# Designing a minibinder against RuvC

The binder covers a surface of RuvC where an exposed tryptophan and several leucines adjoin a proline-rich loop, with positively charged side chains nearby. The target, from Bacillota, is a crossover junction endodeoxyribonuclease, an enzyme that cuts Holliday junctions in DNA.

Target sequence: MSQVIMAIDPGRRKFGYAILEKDEKEQRVLVLRKGVAQAERVEQVVREICAGFPVTTVVVGDKTGGREMLERVSRALHGQAAVLRRIDEAYSTMEGRRRYLLEHRRGWRRLLPLGLQVPPEPYDDYVAVVLGERFLAKKTGGPGKERQRSRGWR

The starting design is a helical minibinder of 89 residues: QREEEEERELRRMLRRLERELRRRLRRRRDDGDDDDGGFFDERTYREIVRYLRQLYRNFVDEVEDNDGDDELYDDYRNAMRAVRRAFVQ

Folding the sequences together gives this model.
Amino acid sequence: MSQVIMAIDPGRRKFGYAILEKDEKEQRVLVLRKGVAQAERVEQVVREICAGFPVTTVVVGDKTGGREMLERVSRALHGQAAVLRRIDEAYSTMEGRRRYLLEHRRGWRRLLPLGLQVPPEPYDDYVAVVLGERFLAKKTGGPGKERQRSRGWR
Amino acid sequence: QREEEEERELRRMLRRLERELRRRLRRRRDDGDDDDGGFFDERTYREIVRYLRQLYRNFVDEVEDNDGDDELYDDYRNAMRAVRRAFVQ
């Protein structure tokens, strides 16, 4: 049996999302889809994803300035089977940035250390993937306990 | 006030770096074509300039949203400096 979730990296003007499937038999996580969209489209995107995938949970990152988007996601899930959950975003932005840079490491970018590069486009979808993976991993061990202040990239 | 100064500094760095990269491209053309596979060519020049211009645009947009995050400016400044070190020298 597999579990499908939607993860959201919230923001004021835009957000990242990812659809992840965990195959419980093989204990593997697959990214079925990811993307970045304008904040005003979040309800539409959530509804479209829930209609197109058997999403059981929508996970929203818990960060400053994300309360309004959390409310919009909650509104979009009204009448849906999926439940809304929150997850701490500590270090997820740094890891998402790192994943973006690794995936786009071609040509001249191979000549620079990753720590000295900045993604030239939004990478919120990579952050959403990290959030989704962390959620699926923590579910086997109970509630997350790490409460570190993060000075993540914005 | 500080954000405006940081924006101006990054814009000056961008324009200087664009000029330096263009000079590097012209020197390569004047010295002949060295086929060494990682050498700075017109395609790499255009890709790097596009990257630098996008970094500047992103900084301007993020400053309007974030109000004076020192780490933001440092990130973009260091990224531009890294390009200069690697390709202009």

All structures here are predicted, and every outcome is computed from their interfaces, not measured. Each round makes its substitutions in the best design so far and is compared with it.

## Helix 2 and the central surface

Round 1 combines E47I, D65L, D75Y and A79D. The binder's Asp65 and Asp75 form salt bridges with target Arg13 and Arg97, respectively, while its Glu47 grazes target Trp108 and its Ala79 grazes target Leu116 and Val118. The variant comes out far behind in the prediction, with no reliable docking position. Losing both salt bridges and placing a charge beside nonpolar residues are plausible causes, though inseparable here.

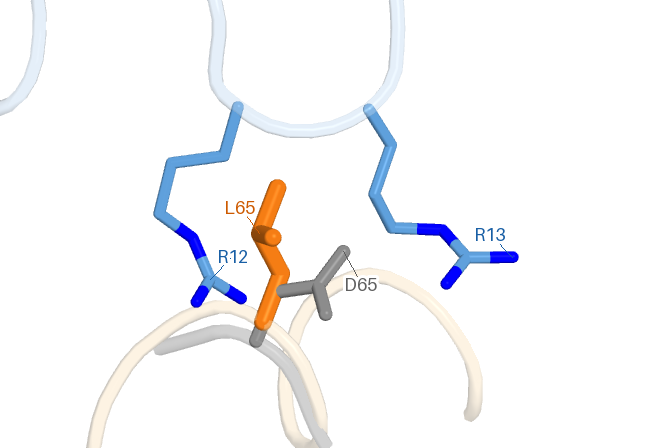
D65L, overlaid on the earlier pose near target Arg12 and Arg13, with the old side chain gray, the new one orange and target residues blue. Dashes in these pictures mark polar contacts in a single prediction; a bond that most other predictions lack is treated as absent in the text.

Round 2 tests Q54Y, at a glutamine that packs against target Pro120. This is predicted to impair binding severely. The binder's placement becomes uncertain, perhaps because a rigid ring does not fit against the proline loop.

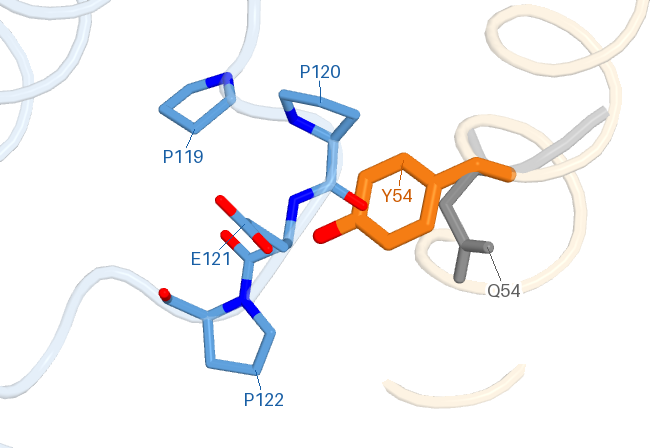
Q54Y, overlaid on the earlier pose beside target residues Pro119 to Pro122.

In round 3, I48W replaces an isoleucine resting on target Trp108. The substitution is expected to reduce affinity sharply, and no dependable complex emerges. The contact may have room for an aliphatic chain but not a bulky indole.

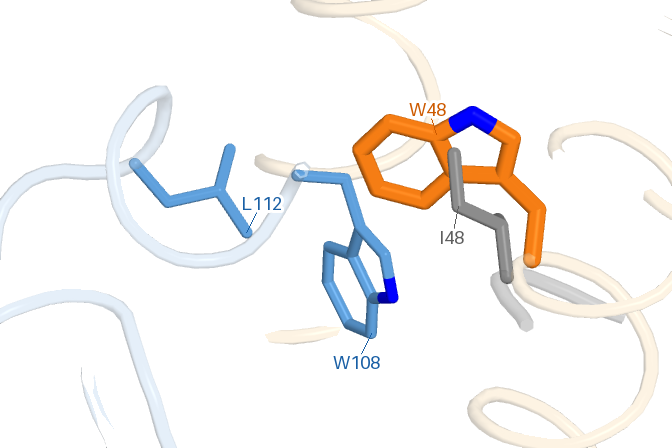
I48W with target Trp108 and Leu112.

Round 4 brings together Y51Q, N58Y, L72D and A79M. The binder's Tyr51 packs on target Trp108, Arg109 and Pro120 and hydrogen-bonds to the backbone of Val118. Its Asn58 bonds to the target's Pro120 backbone, its Leu72 has no stable contact, and its Ala79 barely reaches the target. The combination falls far behind in the prediction and lacks a clear pose. Removing the well-connected tyrosine is a likely, though unproven, cause.

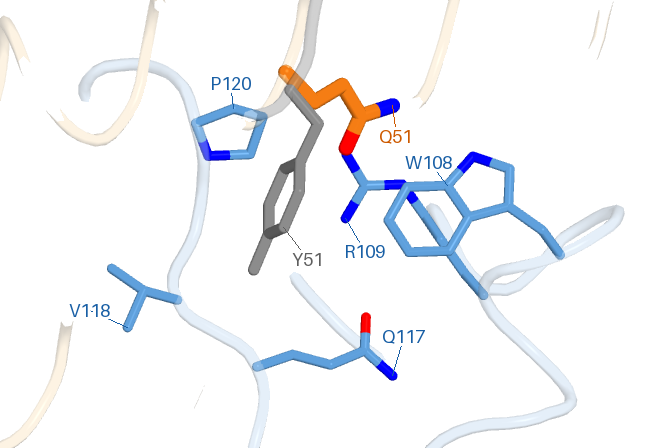
Y51Q, overlaid on the earlier pose among target Trp108, Arg109, Val118 and Pro120.

Round 5 tries E47L alone, where the glutamate only brushes target Trp108. It is predicted to impair binding, and the binder's position is again uncertain. So slight a contact does not explain the loss.

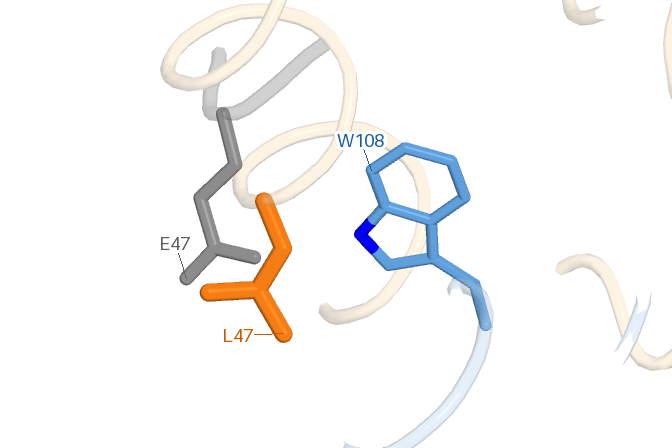
E47L beside target Trp108.

## Helix 3 and its partners across helix 2

Round 6 shortens a glutamate with no lasting target contact, through E71D. Predicted binding is essentially unchanged. The aspartate makes no lasting contact either, and keeping the charge probably leaves little for the target to sense.

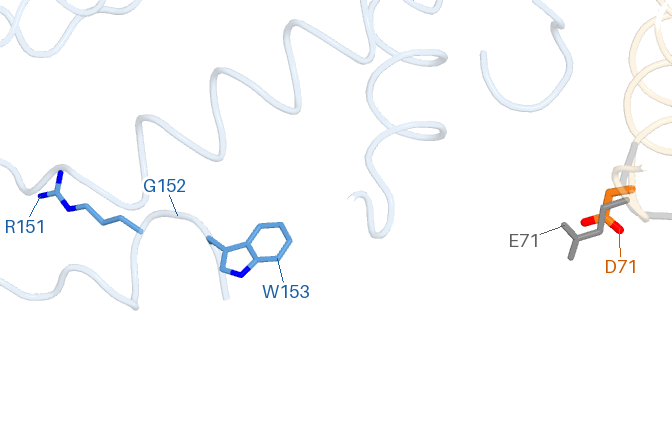
E71D with target Arg151, Gly152 and Trp153.

Round 7 makes E47A, E62K, D69W and F87H. Of the binder residues replaced, Phe87 packs on target Trp108 and Leu111, Glu47 grazes Trp108, and Glu62 and Asp69 make no steady contact. A large drop in affinity is expected, with no trustworthy pose. Histidine may suit the nonpolar patch poorly, and removing three acids may disfavor approach to a basic surface.

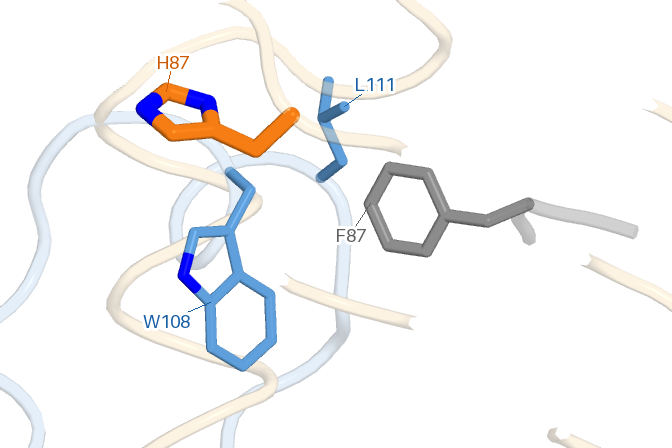
F87H, overlaid on the earlier pose beside target Trp108 and Leu111.

Round 8 introduces Y51F, D65Y, A79W and A82W. These alter the tyrosine bonded to target Val118, the aspartate paired with target Arg13, and two alanines near target Leu116. The design comes out far behind in the prediction and finds no settled placement. Phenylalanine cannot make the tyrosine's hydrogen bond, but the lost salt bridge or crowding by the tryptophans could matter as much.

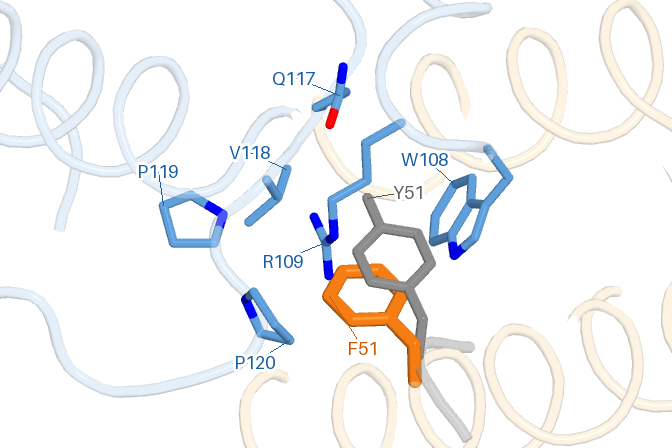
Y51F, overlaid on the earlier pose among target Trp108, Arg109 and Gln117 to Pro120.

Round 9 applies Y51M, Q54H, D75I and A79S. The outgoing residues supply the central tyrosine contacts, packing on target Pro120, the salt bridge to target Arg97, and a light touch on target Leu116 and Val118. Together the substitutions are predicted to impair binding greatly, leaving the complex poorly defined. Several interactions are at stake, so none can be singled out.

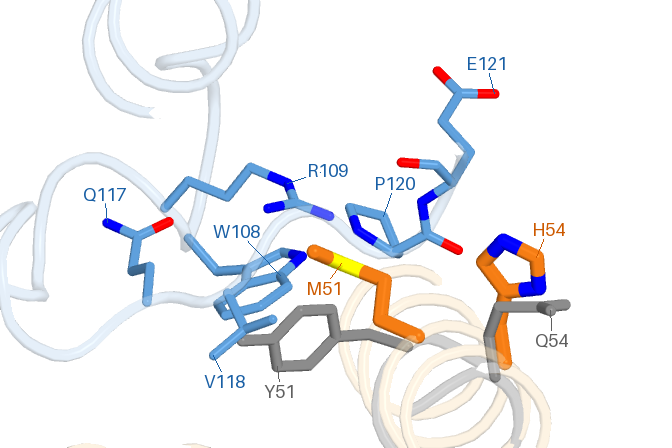
Y51M and Q54H, overlaid on the earlier pose near target Trp108, Val118, Pro120 and Glu121.

Round 10 tests N58I, at the asparagine that hydrogen-bonds to the backbone of target Pro120. Affinity is expected to fall steeply, and no convincing pose remains. Isoleucine cannot donate that bond, and its branched shape may also fit the loop or the binder's helix badly.

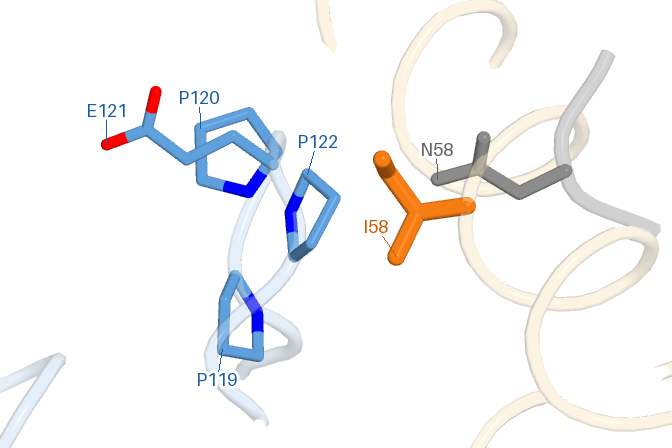
N58I beside target residues Pro119 to Pro122.

Round 11 groups E4R, E62D, D75Y and A79N. The binder's Glu4 and Glu62 lack steady contacts, its Asp75 pairs with target Arg97, and its Ala79 skims target Leu116 and Val118. This set lands far behind in the prediction, without a reliable pose. As in round 1, the lost salt bridge and a polar residue beside nonpolar ones may contribute. The starting design remains the best design so far.

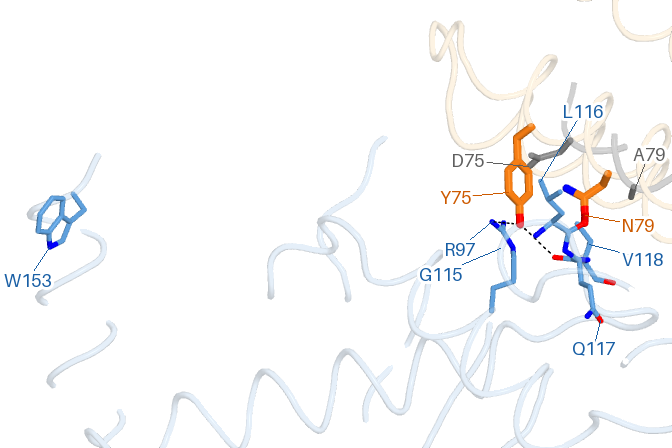
D75Y and A79N with target Arg97, Leu116, Gln117 and Val118.

## Helix 1 and the flanks of the interface

Round 12 reverses a charge with R11E, at a helix 1 arginine that makes no steady target contact. The substitution is predicted to improve binding and is carried forward. The glutamate makes no steady contact either, but the interface shifts: binder Leu55 gains packing on target Pro120, and binder Asn58 trades its hydrogen bond for packing on target Pro120 and Glu121. That bond thus seems dispensable, making shape the likelier problem in round 10. A more negative binder may suit this basic surface, although the contacts do not establish the cause.

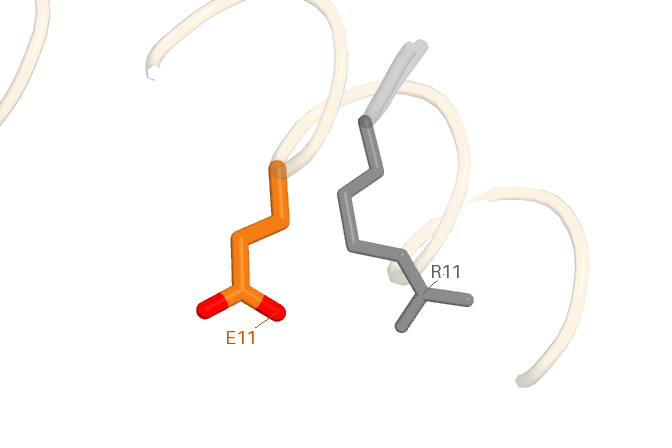
R11E, with no target residue close enough to be drawn.

Round 13 adds E47F, Y51L, D75E and Y76W to the new best design so far. The binder's Glu47 grazes target Trp108, its Tyr51 contacts target Trp108, Val118 and Pro120, its Asp75 pairs with target Arg97, and its Tyr76 packs on target Val118. The variant is expected to reduce affinity greatly and has no well-defined pose. Glutamate preserves the charge at position 75, so disrupted packing may matter more, though no substitution is isolated.

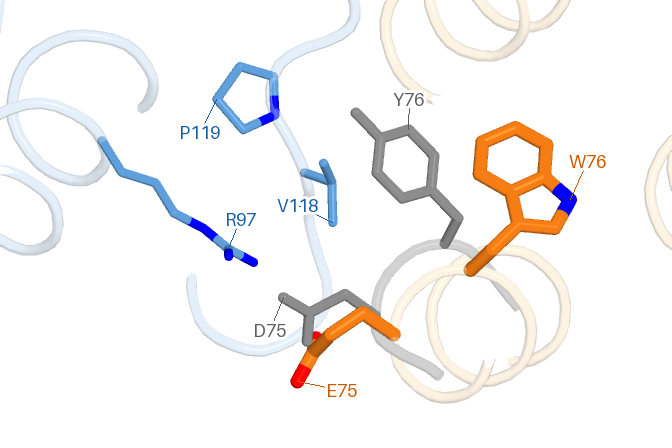
D75E and Y76W, overlaid on the earlier pose near target Arg97, Val118 and Pro119.

Round 14 makes A86L, at an alanine just within reach of target Leu112. It comes out behind in the prediction. The leucine packs on target Leu111 and Leu112, but binder Asn58 loses its packing on target Pro120 and Glu121. Extra bulk at one end may tilt the binder away from the other.

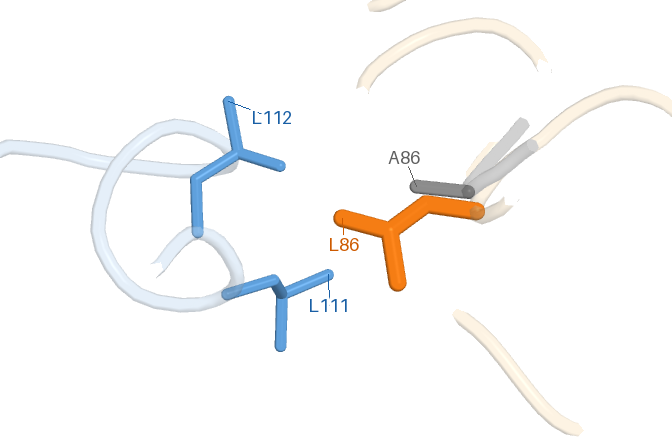
A86L with target Leu111 and Leu112.

Round 15 combines I48M, Q54A, D65N and A79M. In the best design so far, binder Ile48 packs on target Trp108, binder Gln54 grazes target Pro120, and binder Ala79 packs on target Val118. Binder Asp65 lies against target Arg13 and forms a salt bridge with target Lys14. The combination is expected to enhance affinity and is kept.

The binder's Met48 retains the tryptophan contact, its Ala54 still grazes the proline, and its Met79 reaches target Gln117 as well as Val118. Its Asn65 gives up the salt bridge, packs on target Gly11 and hydrogen-bonds to the backbone of target Arg12, Arg13 and Lys14, including a backbone-to-backbone bond with Arg12. Binder Asp67 also gains packing on target Arg12. A firmer hold on this loop and fuller packing by methionine are plausible reasons, but the four substitutions share the credit. A79M also appeared in round 4, showing that a poor combination need not condemn each member.

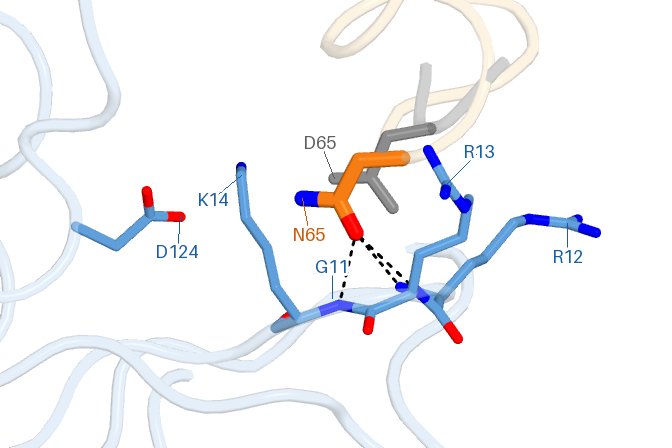
D65N with target Gly11, Arg12, Arg13, Lys14 and Asp124.

## The interface as a whole

The best design overall carries R11E, I48M, Q54A, D65N and A79M. It comes out far ahead of the start in the prediction, with a confidently modelled interface.

Final sequence: QREEEEERELERMLRRLERELRRRLRRRRDDGDDDDGGFFDERTYREMVRYLRALYRNFVDEVENNDGDDELYDDYRNMMRAVRRAFVQ

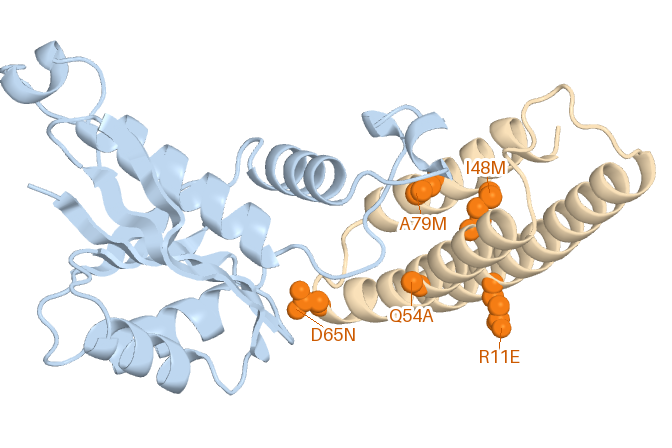
The final complex, with the target pale blue, the binder pale orange and the side chains that differ from the start as orange spheres.

The predictions favor close packing around target Trp108, supplied by binder Phe39, Thr44, Met48, Tyr51, Val83 and Phe87. Binder Tyr51 links this patch to the proline loop through its ring and hydroxyl, and every variant replacing it falls far behind, though always alongside other substitutions. Along target Leu116 to Glu121, the favored design offers nonpolar surfaces from Leu55, Tyr76, Met79 and Ala82, with small residues at positions 54 and 58.

At the charged edges, the predictions favor an amide at binder position 65 to bond with the target's backbone, and acids at positions 62, 64 and 75 to pair with target Lys14, Arg13 and Arg97, respectively. They also favor glutamate over arginine at binder position 11, away from the interface. The single substitutions they advise against are large aromatics at binder positions 48 and 54, isoleucine at 58, and leucine at 47 or 86.